# Editing a nanobody against a putative quinol monooxygenase from Marinomonas

Target sequence: MFAAKEVFKERDIEIGSGSDGTASAGLPSQFDKGYFITAELRITDPNRVEETKARFKELCAITREEAGCTLFELHEFEEEPTKLMLWERFDSEEAFHFHHNAPYTIALKDKGLTEIVSIHQSDMV

Starting nanobody, numbered sequentially along the chain: EVQLVESGGGLVQAGGSLRLSCVASGITSGLDYMAWYRQPPGNERDWVATILGGTTYYADSVKGRFTVSRDNAKNTLYLQMNSLEPEDTATYYCWDSDREIWGQGTLVTVSS

Co-folded model of the target and the binder:
Amino acid sequence: MFAAKEVFKERDIEIGSGSDGTASAGLPSQFDKGYFITAELRITDPNRVEETKARFKELCAITREEAGCTLFELHEFEEEPTKLMLWERFDSEEAFHFHHNAPYTIALKDKGLTEIVSIHQSDMV
Amino acid sequence: EVQLVESGGGLVQAGGSLRLSCVASGITSGLDYMAWYRQPPGNERDWVATILGGTTYYADSVKGRFTVSRDNAKNTLYLQMNSLEPEDTATYYCWDSDREIWGQGTLVTVSS
Repeated sequence: MFAAKEVFKERDIEIGSGSDGTASAGLPSQFDKGYFITAELRITDPNRVEETKARFKELCAITREEAGCTLFELHEFEEEPTKLMLWERFDSEEAFHFHHNAPYTIALKDKGLTEIVSIHQSDMV
Repeated sequence: EVQLVESGGGLVQAGGSLRLSCVASGITSGLDYMAWYRQPPGNERDWVATILGGTTYYADSVKGRFTVSRDNAKNTLYLQMNSLEPEDTATYYCWDSDREIWGQGTLVTVSS
């Protein structure tokens, strides 16, 4: 499930506002400001690990084409085959909500292939 | 009941081309969210390409070489595969996302 509204709070990242551009000059633009999300997922059926990863690879590719998405990556853990990590950045809370209401997101969520272990909105330091 | 039947696989030399077809049989209203997946011998099934509402998406490994298209009058999804490499050797599967069904697959072997 990718609906994370209950756990997220709005965050403003004021990188460079007090730094005269020196702090923000070295950062990639896709990470300067935005709505950052980290989600740990567990694959619910260990017999469907490969199907689950393939479906999330599709979701990642589609999501990266959304105008407001600047990062959407799935990471796996070699010694924990049912554990996945999603790394996400959206330009705004509105872009985050666009993604979570999209038909391809809902379709994958409705399959129940994963459960959310933890999900956090975070700020870049 | 909708069934998906892939065809067009076979043996091809590296650098060659193949076109795969996936025919949906039965009563269906639209093939709006369809995908191709592949499973190399002894390896995991992996996503290849998707068509969703007329927009197409591709895995990085096939971008620029593969093209997915749809003919709704024939209830057929196509995968045009160009510049084939030995690493493209796999059984290719058609997937209907809305109905959550797989085809039975068609084998593509790319010889070096």

Every structure and binding outcome here was computed, and none was measured.

## 1. Positions 95 and 100

The first mutant had aspartate in place of Trp95 and tryptophan in place of Glu100, both in the binder's CDR3. It was predicted to bind far better than the start. Asp95 replaced packing against target Arg55 with a salt bridge. Trp100 gave up a salt bridge to target Lys111 but lay against Arg55, Leu108, Lys111 and Leu113. Charge pairing and broader nonpolar contact may both have helped, and this mutant became the baseline.

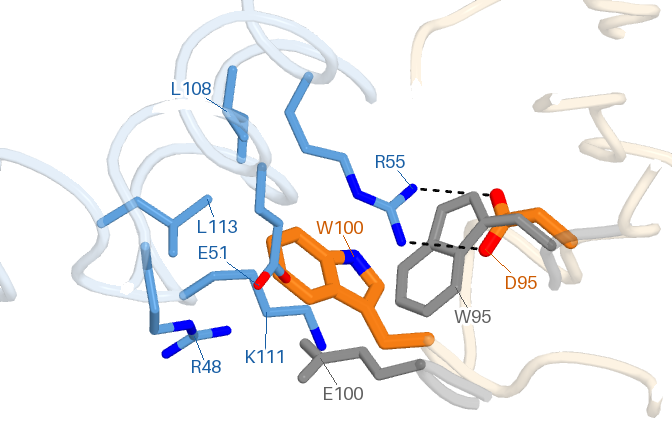
Asp95 and Trp100 near target Arg55, Leu108, Lys111 and Leu113, with old side chains gray, new ones orange and target residues blue. Here and below, any dashes link polar atoms that lie close in one sampled model; some don't hold up in repeat predictions, and the text doesn't count them.

## 2. Positions 33 and 99

Tryptophan in place of Tyr33 (CDR1) and lysine in place of Arg99 (CDR3) were together predicted to boost binding. Trp33 retained tyrosine's contact with target Tyr104, reached Ala107 and hydrogen-bonded to Glu58, as binder Ser97 now did too. An indole offers both a broad face and a hydrogen-bond donor, which plausibly suited this site. Lys99 only grazed target Lys111, and binder Asp95 now sat near the like-charged Glu58. Both edits were carried forward.

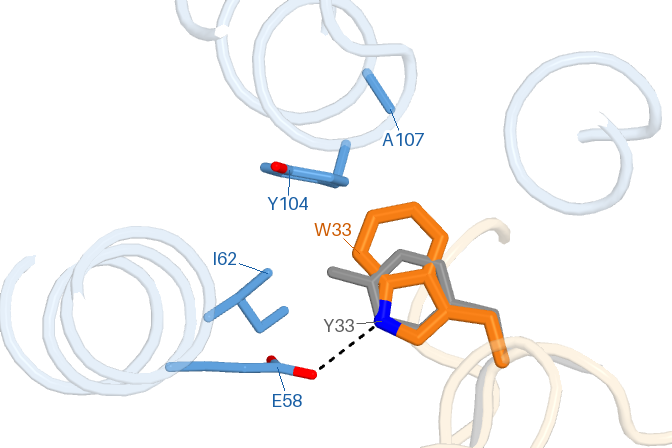
Tryptophan in place of Tyr33 beside target Glu58, Tyr104 and Ala107, with the old binder laid onto the new pose.

## 3. Positions 29 and 99

With isoleucine in place of Ser29 (CDR1) and phenylalanine in place of Lys99, the predicted effect was strongly negative. Neither residue at 29 held a steady contact, while Phe99 made a backbone hydrogen bond to target Arg55. The binder shifted: its Trp33 left target Tyr104 for Glu58, Leu108 and Lys111, and its Tyr37 lost Arg55. The new contacts apparently did not compensate, so the baseline stood.

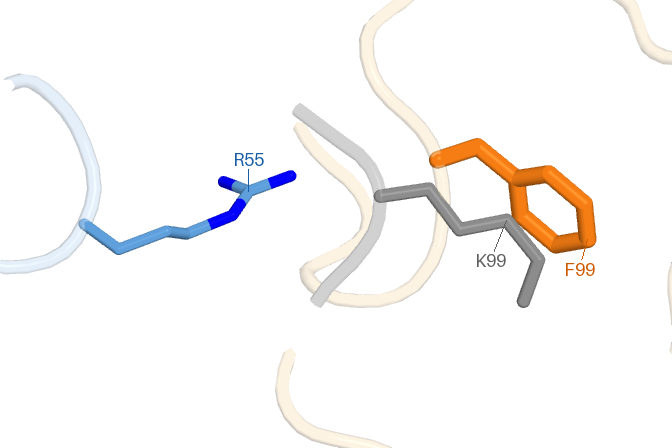
Phenylalanine in place of Lys99 near target Arg55, with the old binder laid onto the new pose.

## 4. Positions 29 and 100

Glutamate in place of both Ser29 and Trp100 was predicted to be very damaging. Glu29 found no lasting partner. Glu100 restored the salt bridge to target Lys111, but lost tryptophan's broad packing and brought negative charge up against target Glu51, a likely repulsion. The pose moved, again drawing binder Trp33 off target Tyr104. Neither edit was kept.

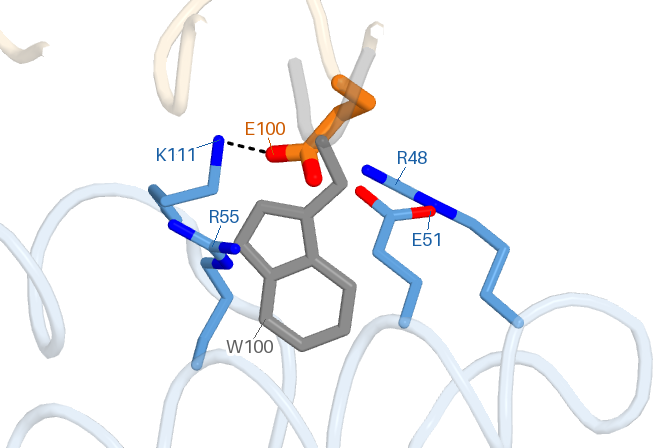
Glutamate in place of Trp100 near target Glu51, Arg55 and Lys111, with the old binder laid onto the new pose.

## 5. Positions 32 and 97

This mutant carried tryptophan in place of Asp32 (CDR1) and tyrosine in place of Ser97 (CDR3), and was predicted to bind much worse. Position 32 had no steady contact either way. Tyr97 traded serine's hydrogen bond with target Glu58 for bonds to the backbone of Ala107 and Leu108, and rested on Ala107 and Lys111. Binder Tyr37 lost target Arg55 and binder Tyr57 lost Ala61, so the added bulk may have unsettled the wider interface. The baseline was retained.

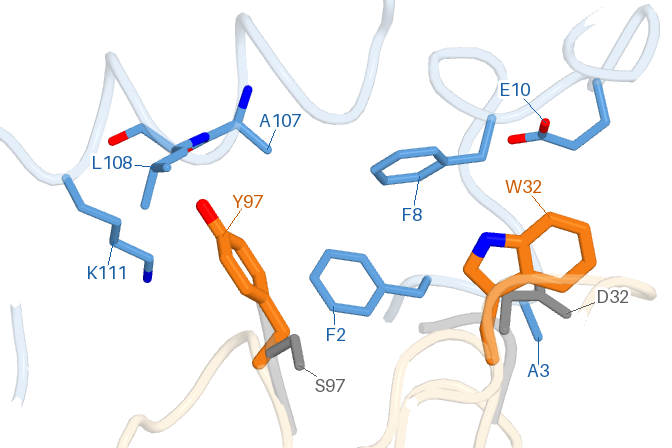
Tyr97 and Trp32, with target residues including Ala107, Leu108 and Lys111.

## 6. Positions 29 and 35

Proline in place of Ser29 and arginine in place of Ala35, both in CDR1, were predicted to be advantageous. Pro29 made no steady contact. Where alanine had scarcely reached target Glu58, Arg35 packed against it and formed a salt bridge, though close to the positive Arg55.

The pose shifted. Binder Tyr37 lost its hydrogen bonds to target Arg55 and Glu58, but framework residues Glu44, Arg45 and Trp47 gained contacts with target Lys53, Glu50 and Ala54, respectively. The Arg35 salt bridge offered a plausible explanation, although proline could also have shaped the loop. This became the baseline.

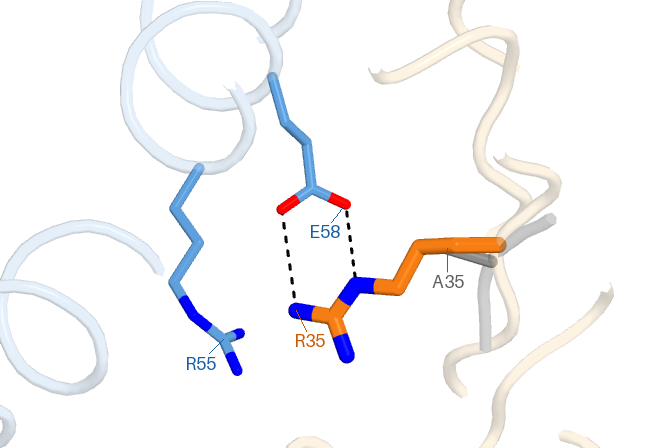
Arginine in place of Ala35, with target Arg55 and Glu58.

## 7. Positions 50 and 52

In CDR2, isoleucine in place of Thr50 and phenylalanine in place of Leu52 were predicted to diminish binding sharply. Thr50 had hydrogen-bonded to target Glu58, and Leu52 had leaned on Tyr104. Isoleucine lacks a hydroxyl and phenylalanine needs more room, but no reliable pose emerged to test either explanation. Both edits were dropped.

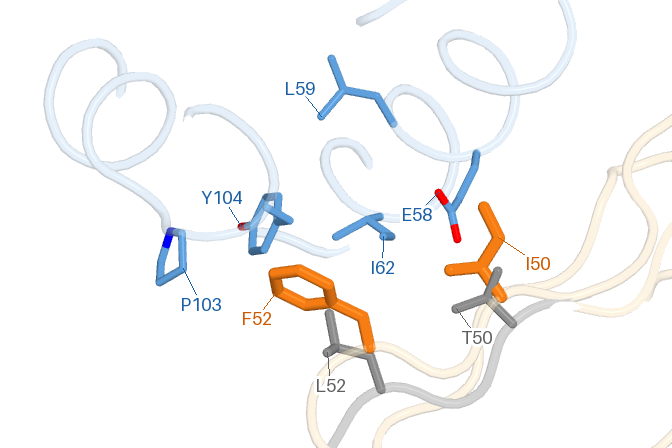
Ile50 and Phe52 laid onto the baseline pose near target Glu58, Ile62 and Tyr104.

## 8. Positions 33 and 98

Leucine in place of Trp33, with phenylalanine in place of Asp98 (CDR3), was predicted to be very harmful. The binder could not be placed with confidence. In the baseline, Asp98 had made salt bridges and backbone hydrogen bonds with target Arg55 and Lys111. Phenylalanine lacks that charge, and leucine could not repeat Trp33's hydrogen bond to target Glu58. Either loss may have mattered, and the baseline stayed.

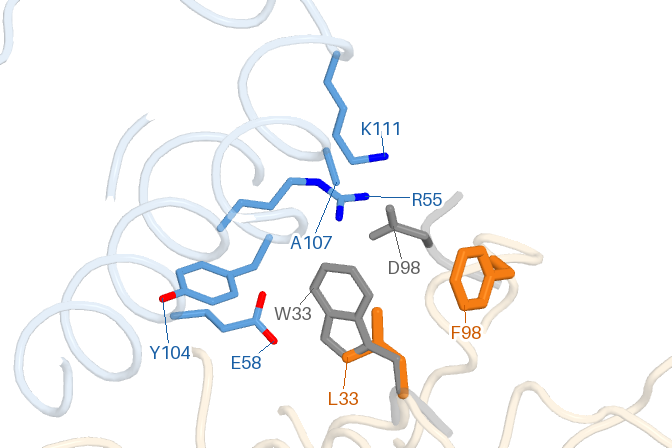
Leu33 and Phe98 laid onto the baseline pose near target Arg55, Glu58, Tyr104 and Lys111.

## 9. Positions 50 and 98

When isoleucine in place of Thr50 was paired with phenylalanine in place of Asp98, much worse binding was predicted. The pose was again uncertain. Both edits removed polar groups that had faced charged target residues, Glu58 for Thr50, and Arg55 and Lys111 for Asp98. Their shares of the loss could not be separated, and neither was adopted.

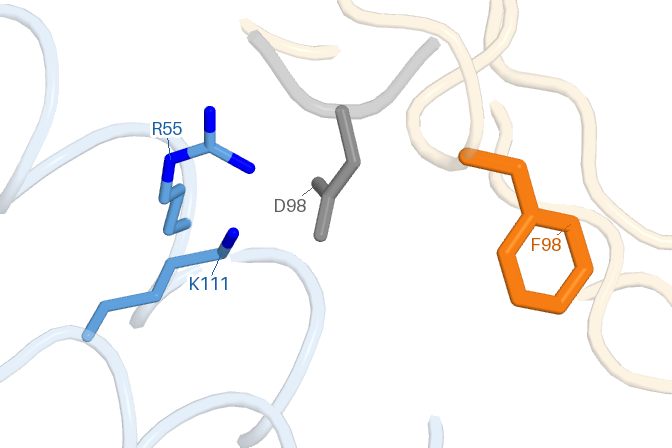
Phenylalanine in place of Asp98, laid onto the baseline pose beside target Arg55 and Lys111.

## 10. Positions 59 and 98

The predicted effect of tryptophan in place of Ala59 (CDR2) and glutamine in place of Asp98 was strongly negative. No dependable pose was found. Ala59 had made no steady target contact. Glutamine, though polar, cannot form Asp98's salt bridges, so polarity alone may not have sufficed. The baseline held.

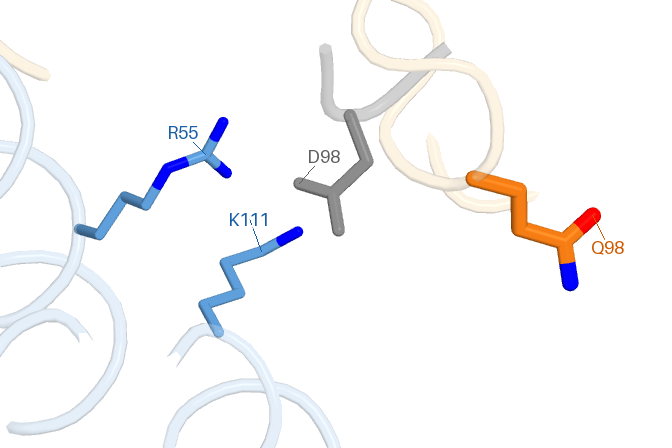
Glutamine in place of Asp98, laid onto the baseline pose beside target Arg55 and Lys111.

## 11. Positions 33 and 57

A mutant with serine in place of Trp33 and arginine in place of Tyr57 (CDR2) was predicted to bind far worse. Its placement was unresolved. The edits removed rings that had covered target Tyr104 and Ala107 (Trp33) and Ile62 and Glu65 (Tyr57). Any attraction between arginine and Glu65 apparently could not offset this, and the mutant was set aside.

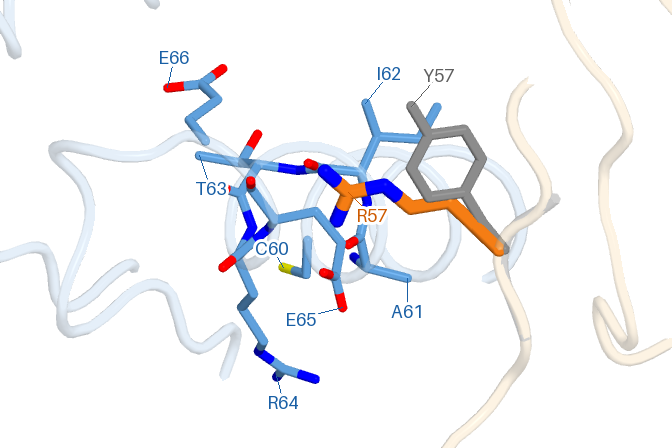
Arginine in place of Tyr57, laid onto the baseline pose near target Ala61, Ile62 and Glu65.

## 12. Positions 98 and 99

Glutamate in place of Asp98 and arginine in place of Lys99 were predicted to be highly damaging. Although both charges were preserved, neither new residue held a steady target contact. Asp98's salt bridges vanished, and binder Trp100, which in the baseline lay on target Glu50, Glu51 and Ala54, lost Glu50 and Ala54. Since Lys99 had only brushed target Arg55, glutamate's extra length was the likelier, though unproven, cause. The baseline remained.

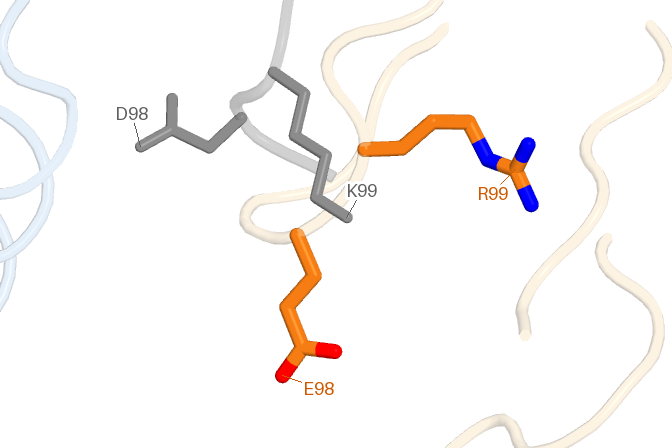
Glu98 and Arg99, with the old binder laid onto the new pose and no target residue close enough to draw.

## 13. Positions 59 and 100

Tryptophan in place of Ala59 and arginine in place of Trp100 were predicted to diminish binding greatly. No trustworthy pose resulted. Arginine might have paired with target Glu50 or Glu51, but it lacked the indole that had covered them. Bulk at 59 could also have interfered, and both edits were discarded.

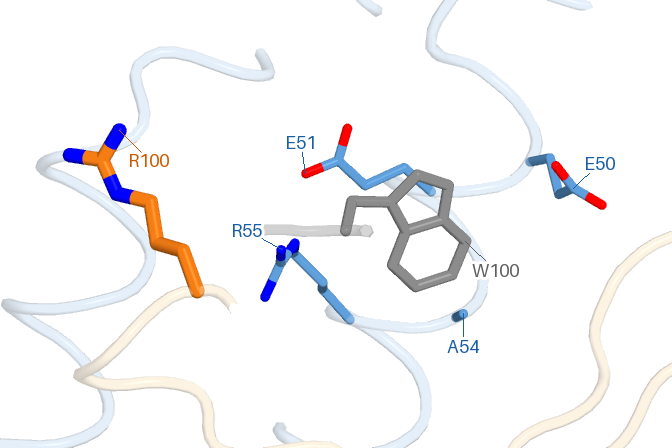
Arginine in place of Trp100, laid onto the baseline pose near target Glu50, Glu51, Ala54 and Arg55.

## 14. Positions 58 and 59

Valine in place of both Tyr58 and Ala59 in CDR2 was predicted to be severely harmful. Binder Tyr58 had only skimmed target Ala61, and neither valine made a steady contact, so local contacts did not explain the loss. The binder moved, however, separating its Trp33 from target Tyr104 and its Glu44 from Glu50 and Lys53. The baseline was unchanged.

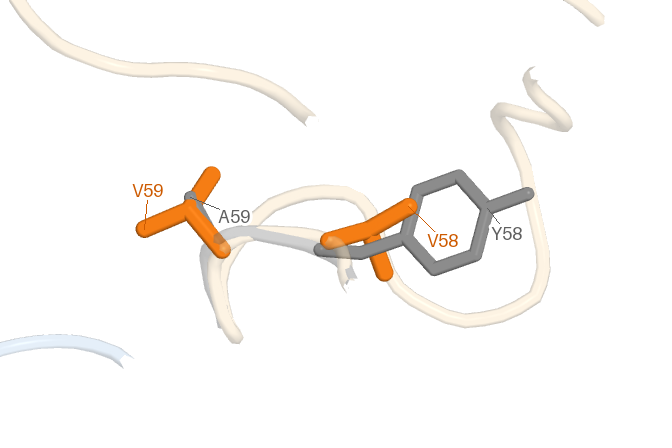
Val58 and Val59, with the old binder laid onto the new pose and no target residue near enough to show.

## 15. Positions 57 and 98

With glycine in place of Tyr57 and leucine in place of Asp98, the binder was predicted to bind much worse. It had no convincing pose. Glycine left no side chain to cover target Ile62 and Glu65, and leucine offered no charge to Arg55 and Lys111. Neither edit was carried forward.

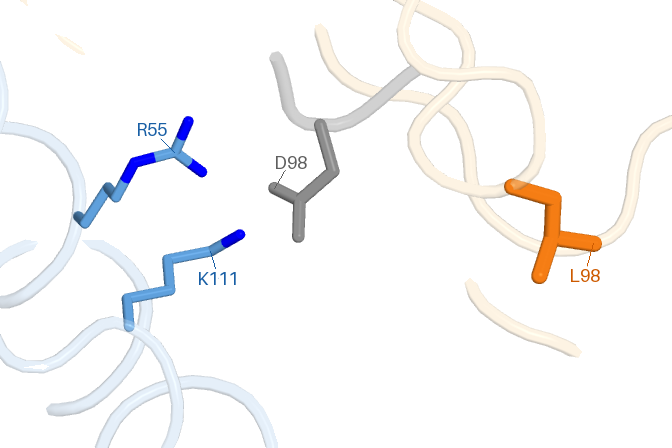
Leucine in place of Asp98, laid onto the baseline pose beside target Arg55 and Lys111.

## 16. Positions 98 and 100

Alanine in place of Asp98 and aspartate in place of Trp100 had a large negative predicted effect. The pose could not be established. Alanine could form no salt bridges, while aspartate put an acid where tryptophan had met target Glu50 and Glu51, probably inviting repulsion. The baseline stood.

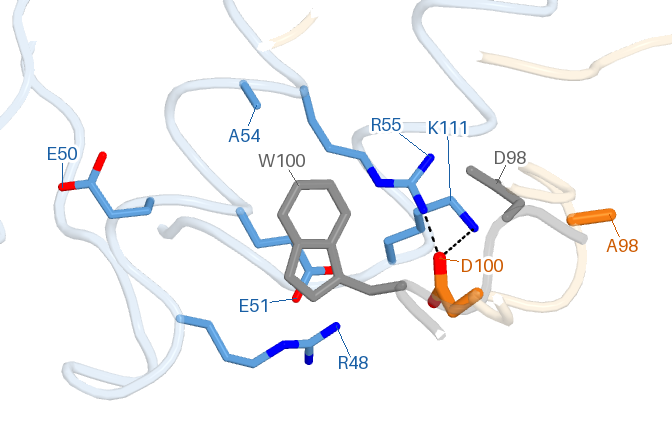
Ala98 and Asp100, with target Glu50, Glu51, Arg55 and Lys111.

## The best design and what the target favored

Mutant 6 was best overall, with a confidently modelled interface and far better predicted binding than the start. It carried the edits to Pro29, Trp33, Arg35, Asp95, Lys99 and Trp100.

Final sequence: EVQLVESGGGLVQAGGSLRLSCVASGITPGLDWMRWYRQPPGNERDWVATILGGTTYYADSVKGRFTVSRDNAKNTLYLQMNSLEPEDTATYYCDDSDKWIWGQGTLVTVSS

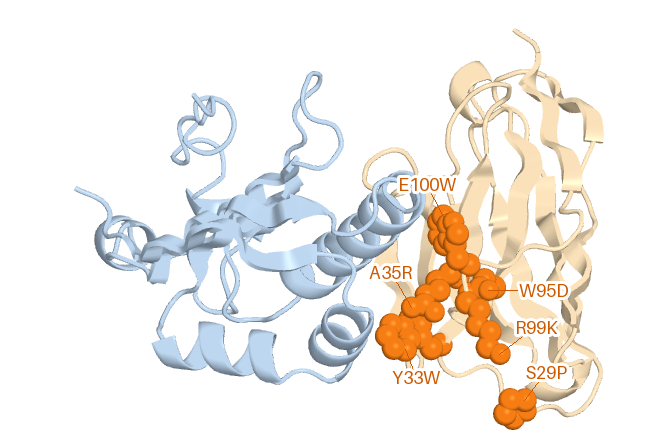
The final complex, with the target pale blue, the binder pale orange and side chains that differ from the start as orange spheres.

Because edits came in pairs, preferences at single positions remained inferences. The predictions favored surrounding target Glu58 with hydrogen-bond donors and positive charge, from binder Trp33, Arg35 and Thr50, and meeting target Arg55 and Lys111 with a short acid, Asp98.

They also favored large nonpolar surfaces along the target's helices: binder Trp33 and Leu52 on Tyr104, Tyr57 on Ile62 and Glu65, and Trp100 on Glu50, Glu51 and Ala54. The framework contributed packing through Tyr37 and Trp47, whose roles no edit tested, and salt bridges from Glu44, Arg45, Asp46 and Asp60 to target Lys53, Glu50, Lys57 and Arg64, respectively.

The predictions argued against replacing binder Asp98, even with glutamate, shrinking Trp33, removing Thr50's hydroxyl or Tyr57's ring, and exchanging Trp100 for a charged residue. They also favored leaving Tyr58 and Ala59 alone, even though these residues hardly met the target.